# Substitutions in a nanobody designed against BH1408

Target, the BH1408 protein of Halalkalibacterium halodurans: MIIREATVQDYEEVARLHTQVHEAHVKERGDIFRSNEPTLNPSFFQAAVQGEKSTVLVFVDEREKIGAYSVIHLVQTPLLPTMQQRKTVYISDLCVDETRRGGGIGRLIFEAIISYGKAHQVDAIELDVYDFNDRAKAFYHSLGMRCQKQTMELPL

Starting nanobody: QVQLVESGGGLVQAGASLRLSCAASGSVTDAKWQQYGWYRQAPGKQRELVAAISVGDDSTNYADSVKGRFTISRDRAKNMVYLQMNSLKPEDTAVYYCNFIYVKGFQSEDSWGQGTQVTVSS

The predicted pose of the binder on its target:
């Protein structure tokens, strides 16, 4: 079992995991999300794998199957008169195969992301999570993350 | 919500240079990560990344096959993205596409231009 960088050849296994998470979002917020084939944009995956400011990490089990992945980006905020510049790792994806959840795989990938962030001397690790996703929120809180901001919604 | 229009393709001899241009219009709010890129697709092949430039810090990334020959750049004031292609080879013959990719939470989206043909004769 190892964590390694993805290659473009990993797309189909990664896309399978992305679809699991995407369909959970469709189930909870079908007014925002809809099913599609594919759910993971192939151009985005290729850019993330091949970019120097992006990294795709995969967890590979002893059968050489991908059980989890994450897409992370090095982001520097623009210089604005009223804001400090920050260098961050932004996690756009962190998906664990639904049959393998609860086995600590998500924590293993997150520790790799922490190491990546420290190596790049970032100020923070950031991500977005929809409010309905109590399990993800609890997981990230257990890792020491705190809410930075909220997007408020008034349905009409 | 970003529209892209390419220009500058053509037929050239091996060893020549071309400069592709991409005019970008529109915007995306609250994107966490944004990138312009040039992709290419030869007949019978999959579309492949050629070069990319990050919106945040203008850092660049190149396919191995074009490193040292191609340069991606931006003009932020004109909202233009360029691909300078030097020392062109017949293997560079393809339709070249301008692309914009952004991330907003778990969502990623892209926009594509119409493509511009580059043909390099031996």

The site included a helical stretch of the target around Ser43 and Phe44, a loop carrying Lys53, strand residues such as His73 and Tyr90, and a helix bearing His18 and His22. All structures and binding effects described here were predicted by computation, and none was measured. Residues are numbered sequentially along each chain, not by an antibody scheme. Each candidate was made from, and compared with, the best design so far, called the parent.

1. T60V replaced a CDR2 threonine that only grazed target Glu52. Predicted binding was essentially unchanged, and the parent was kept. Valine stayed equally peripheral, which probably explained the tolerance, and a contact between binder Trp112 and target Ser43 disappeared without evident cost.

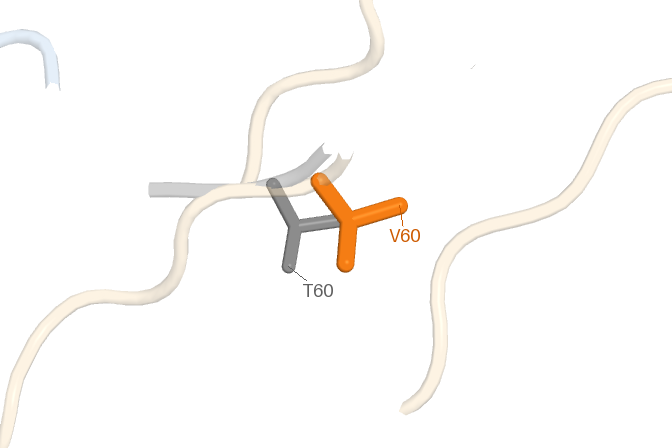
T60V, with the old side chain gray and the new one orange; target residues, blue in the close-ups, are too distant to appear here. The close-ups each come from a single predicted structure, whose polar contacts are dashed; the text counts only contacts that most of the models share.

2. W33Y changed a CDR1 tryptophan lying against target Phe44 and His73, while D110E lengthened a CDR3 aspartate hydrogen-bonded to target Asn41 and Ser43. The candidate was predicted to bind far more weakly and was discarded. It could not be placed reliably on the target. A smaller ring may have covered less surface, or the longer acid may have misaligned the hydrogen bonds.

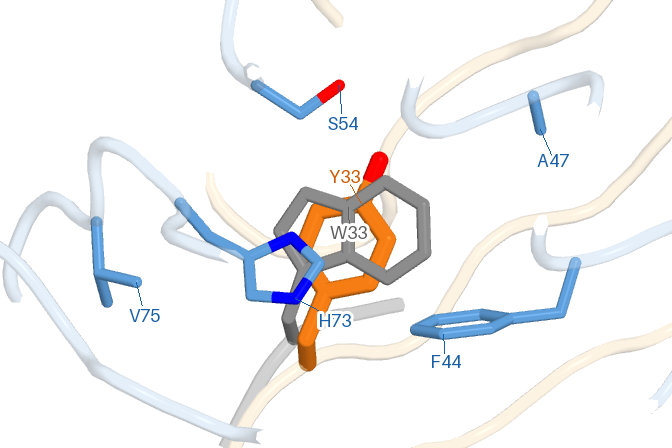
W33Y with target Phe44, Ala47, Ser54, His73 and Val75.

3. V103A and S108D altered two CDR3 residues resting on target Phe44; the valine also met target Tyr90 and Ser92. Predicted affinity decreased, so neither was retained. No dependable binding geometry emerged. A carboxylate beside an aromatic ring could have been costly to desolvate, but its effect was not separated from that of the alanine.

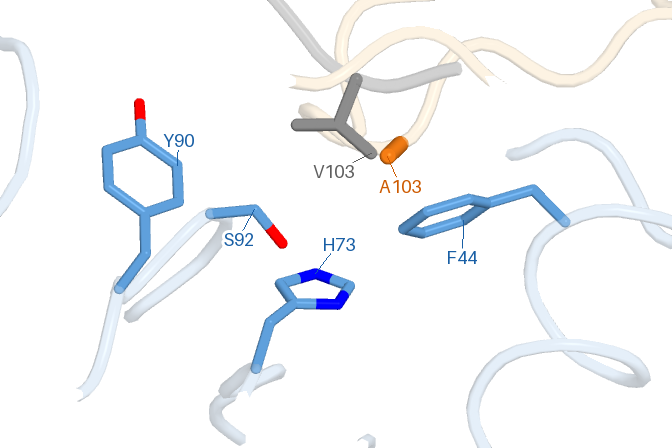
V103A with target Phe44, His73, Tyr90 and Ser92.

4. S108V alone replaced the same serine beside target Phe44. It was predicted to impair binding and was dropped. The arrangement of the complex was again uncertain. Since both aspartate and valine appeared in poorer candidates, this position may have needed serine's small size.

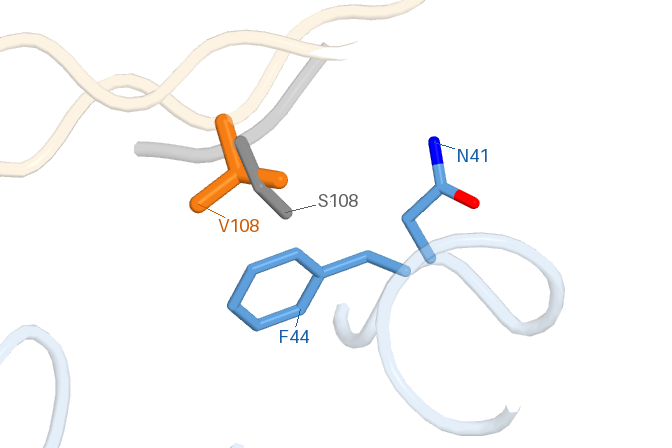
S108V with target Asn41 and Phe44.

5. T60I and E109M put hydrophobic side chains at CDR2 and CDR3 positions that only brushed target Glu52 and Asn41, respectively. Predicted affinity held about level, and the parent stood. Both new residues remained at the margin, apparently too far out to bury useful surface.

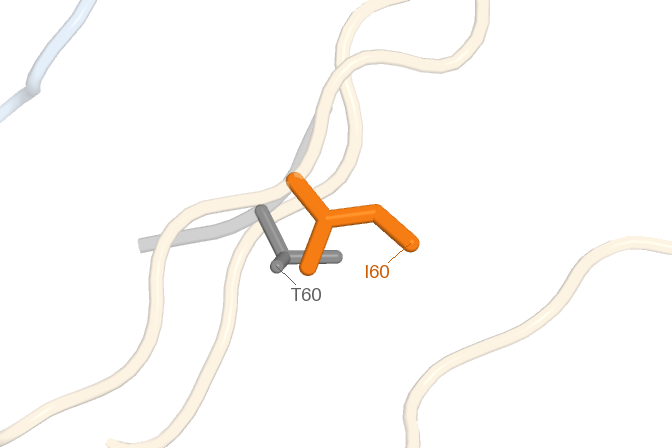
T60I, with no target residue near enough to be drawn.

6. K104R and E109G changed CDR3 residues in marginal contact with target Tyr90 and Asn41, respectively. Predicted binding was stronger, and this candidate became the parent. Arg104 found no consistent partner and Gly109 remained peripheral, while target Ser43 gained packing from binder Asp110 and lost it from Trp112. These contacts did not clearly explain the gain, although glycine may have eased the loop's conformation.

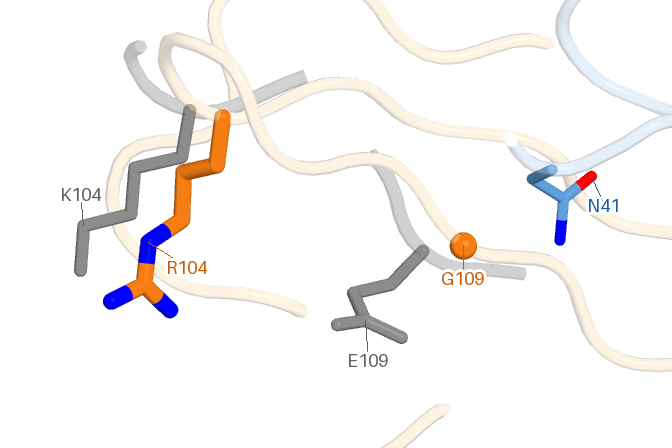
E109G and K104R with target Asn41.

7. Q107E converted a CDR3 glutamine lying against target Phe33 into an acid of similar shape. The substitution was predicted to diminish binding and was not kept. Glu107 still reached Phe33, but binder Asp110 lost its packing against target Ser43. A negative charge probably suited the aromatic neighborhood less well than a neutral amide.

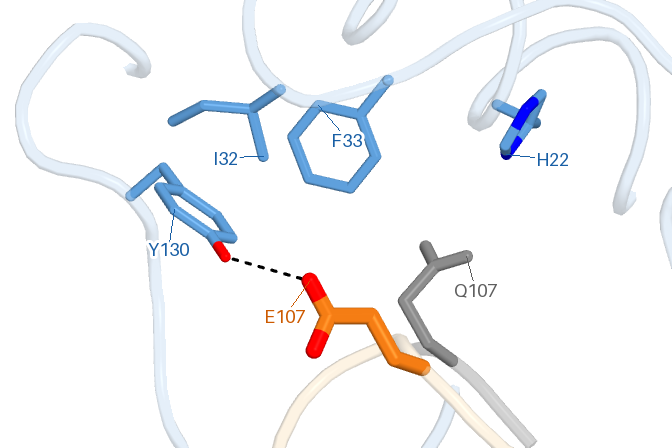
Q107E with target His22, Ile32, Phe33 and Tyr130.

8. S54Y enlarged a binder CDR2 serine that had no persistent contact with the target. Predicted affinity increased, and the tyrosine was carried forward. It lay against target Lys53, while binder Ser59 ceased to do so. An aromatic ring can cover the aliphatic stem of a lysine, which likely accounted for the benefit.

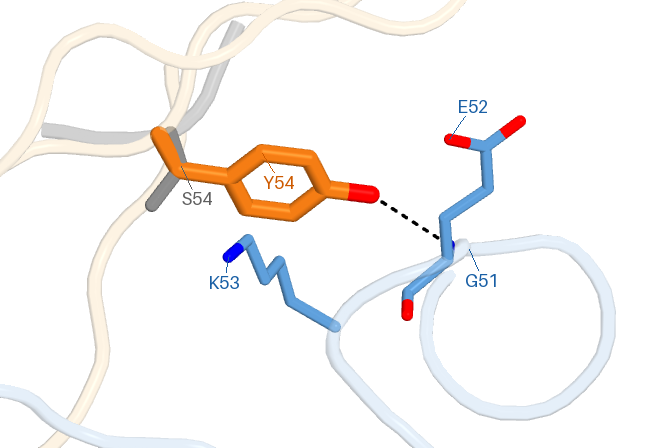
S54Y with target Gly51, Glu52 and Lys53.

9. Q35W replaced a CDR1 glutamine that scarcely reached target Ala47. This candidate was predicted to bind more tightly and became the parent. Trp35 covered target Ala47 and Gly51, whose small size plausibly left room for a broad indole ring.

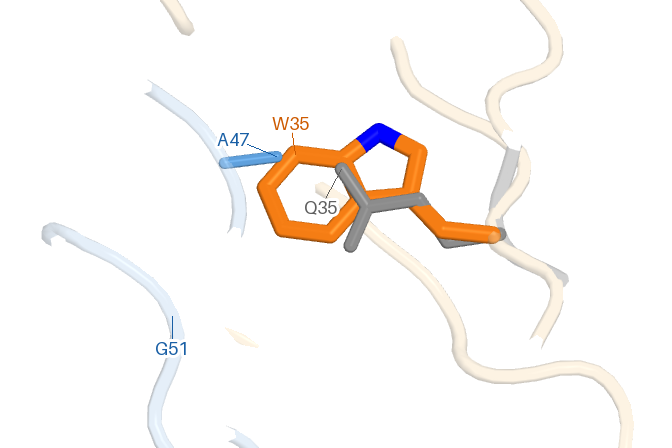
Q35W with target Ala47 and Gly51.

10. V103A shortened the valine then touching target Phe44, His73 and Ser92, and G105M added a side chain to a CDR3 glycine whose backbone hydrogen-bonded to target Tyr90. Together they were predicted to improve binding, and both were adopted. Ala103 retained only Phe44. Met105 kept the hydrogen bond and extended onto target Asp128, Val129 and Tyr130. Binder Phe106 gained a backbone-to-backbone hydrogen bond with target Ser92 but lost contact with Cys95, and binder Gln107 formed a hydrogen bond to target His22. The added packing and a reseated loop probably contributed, though neither substitution was tested alone.

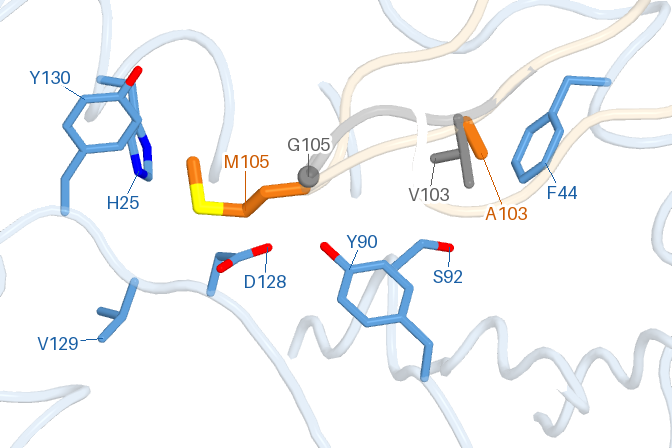
G105M and V103A with target residues including Phe44, Tyr90, Asp128, Val129 and Tyr130.

11. S59L changed a CDR2 serine at the fringe of target Lys53. It was paired with F106V, which removed a ring nestled among target His18, His22, His25 and Phe33, at a position whose backbone hydrogen-bonded to His18 and Ser92. Predicted binding was much weaker, and the parent was retained. No trustworthy placement was obtained. Short, β-branched valine may have underfilled the pocket or strained the backbone, although leucine could also have contributed.

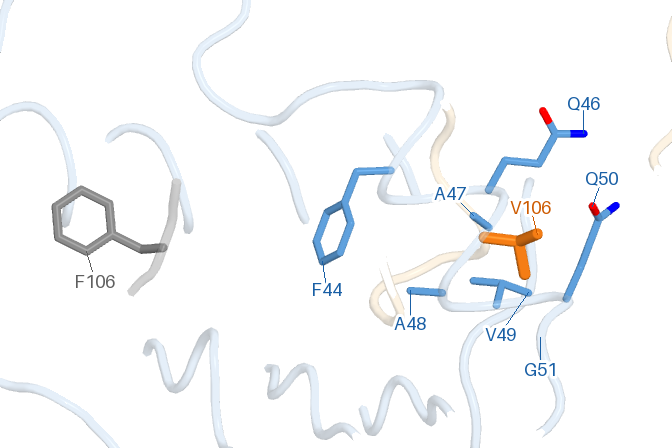
F106V laid onto the parent's pose, with target Phe44 and Gln46 through Gly51.

12. M105V shortened the methionine that contacted target Asp128, Val129 and Tyr130 and bonded through its backbone to Tyr90, while G109Y replaced the glycine near target Asn41. Predicted affinity decreased, and both were set aside. Val105 still met Asp128 and Tyr130 but lost Val129 and the hydrogen bond. Tyr109 stayed peripheral, and new contacts from binder Ser108 and Asp110 to target Asn41 did not compensate. Either the lost interactions or reduced loop flexibility could have been responsible.

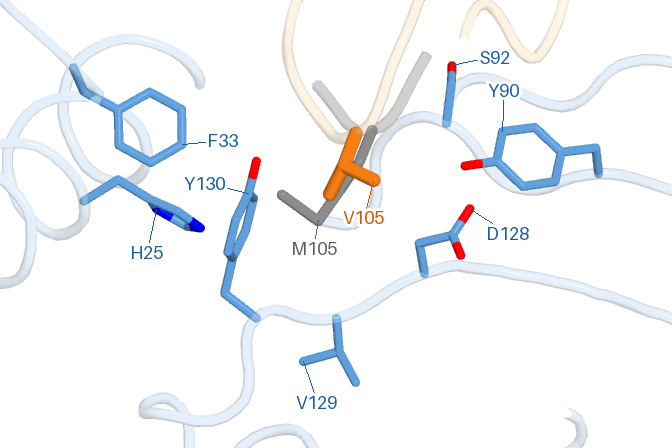
M105V with target residues including Tyr90, Asp128, Val129 and Tyr130.

13. S59G removed the serine side chain skirting target Lys53, and F106M replaced the ring held among target His18, His22, His25 and Phe33. The pair was predicted to boost binding and was carried forward. Met106 preserved both backbone hydrogen bonds and settled against target His18, Val21, Asp93 and Cys95, whereas Gly59 remained marginal. A flexible, unbranched side chain may have fitted this pocket better, but a contribution from the glycine could not be excluded.

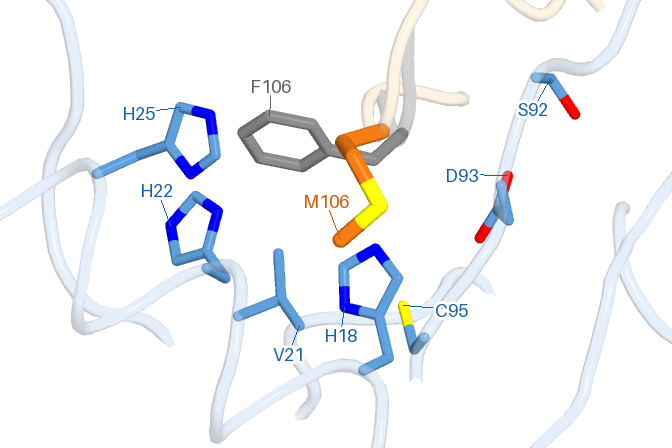
F106M with target His18, Val21, His22, His25, Ser92, Asp93 and Cys95.

14. R104K restored the original lysine where arginine lay just within reach of target Tyr90 and Ser92. There was no appreciable change in predicted binding, so the parent kept arginine. Lysine made the same faint contacts. This equivalence suggested that E109G had mattered more in candidate 6, although the surrounding sequence had since changed.

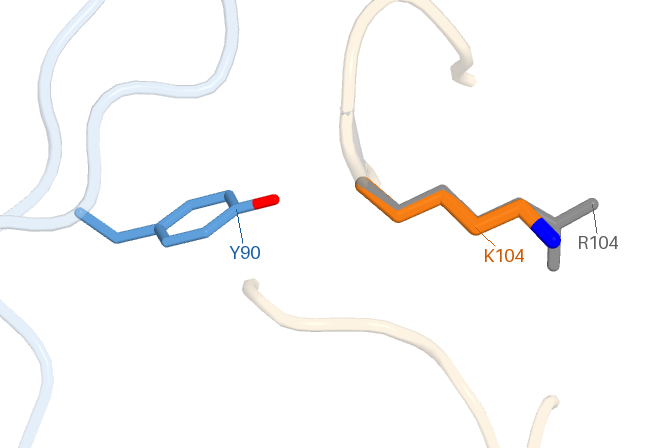
R104K with target Tyr90.

15. Y102G removed a CDR3 tyrosine that hardly met target Phe44, and D110G removed the aspartate that hydrogen-bonded to target Asn41 and Ser43. Predicted affinity decreased sharply, and the candidate was rejected. Its position on the target was unresolved. Loss of the hydrogen bonds was a plausible cause, but the tyrosine may also have supported the loop, which two more glycines could have loosened.

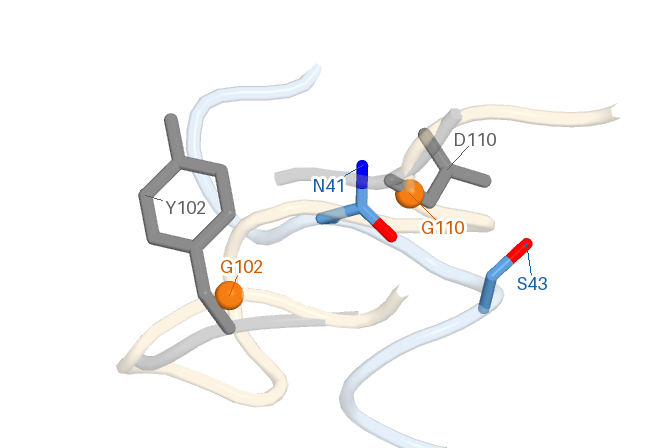
D110G and Y102G laid onto the parent's pose, with target Asn41 and Ser43.

Candidate 13 was the best design overall, carrying Q35W, S54Y, S59G, V103A, K104R, G105M, F106M and E109G. Its interface was modelled with confidence, and its predicted binding was far stronger than that of the starting nanobody.

Final sequence: QVQLVESGGGLVQAGASLRLSCAASGSVTDAKWQWYGWYRQAPGKQRELVAAIYVGDDGTNYADSVKGRFTISRDRAKNMVYLQMNSLKPEDTAVYYCNFIYARMMQSGDSWGQGTQVTVSS

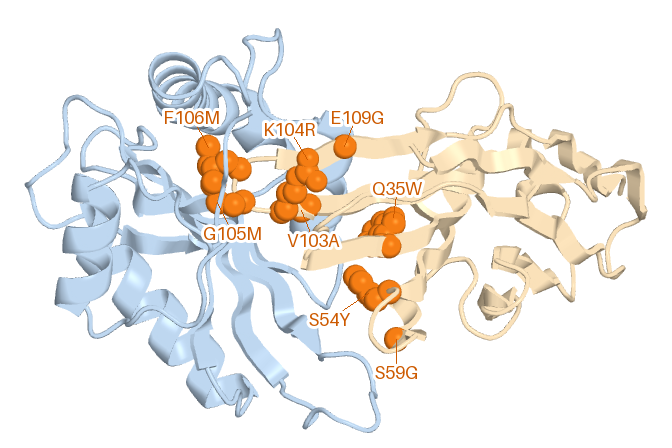
The final complex, with the target pale blue, the binder pale orange and side chains that differ from the start as orange spheres.

The predictions favored large aromatic residues in CDR1 and CDR2: Trp35 over target Ala47 and Tyr54 along target Lys53, each supported by a single substitution, alongside the retained Trp33 against target Phe44 and His73. Binder Asp57 kept its salt bridge to Lys53. In CDR3, they favored Ile101 and the small Ala103 and Ser108 around target Phe44, neutral Gln107 beside target Phe33, and Asp110 bonded to target Asn41 and Ser43. Long, flexible methionines appeared to suit binder position 105, reaching target Tyr130, and position 106, between target His18 and Cys95, with their backbone hydrogen bonds intact. The evidence for these methionines, and for glycine at 109, came from paired substitutions.

The substitutions tried at peripheral binder positions 60 and 104 made little apparent difference. The predictions argued directly against glutamate at 107 and valine at 108. Less certainly, because other changes accompanied them, they also disfavored a smaller ring at 33, valine at 105 or 106, and replacement of Asp110.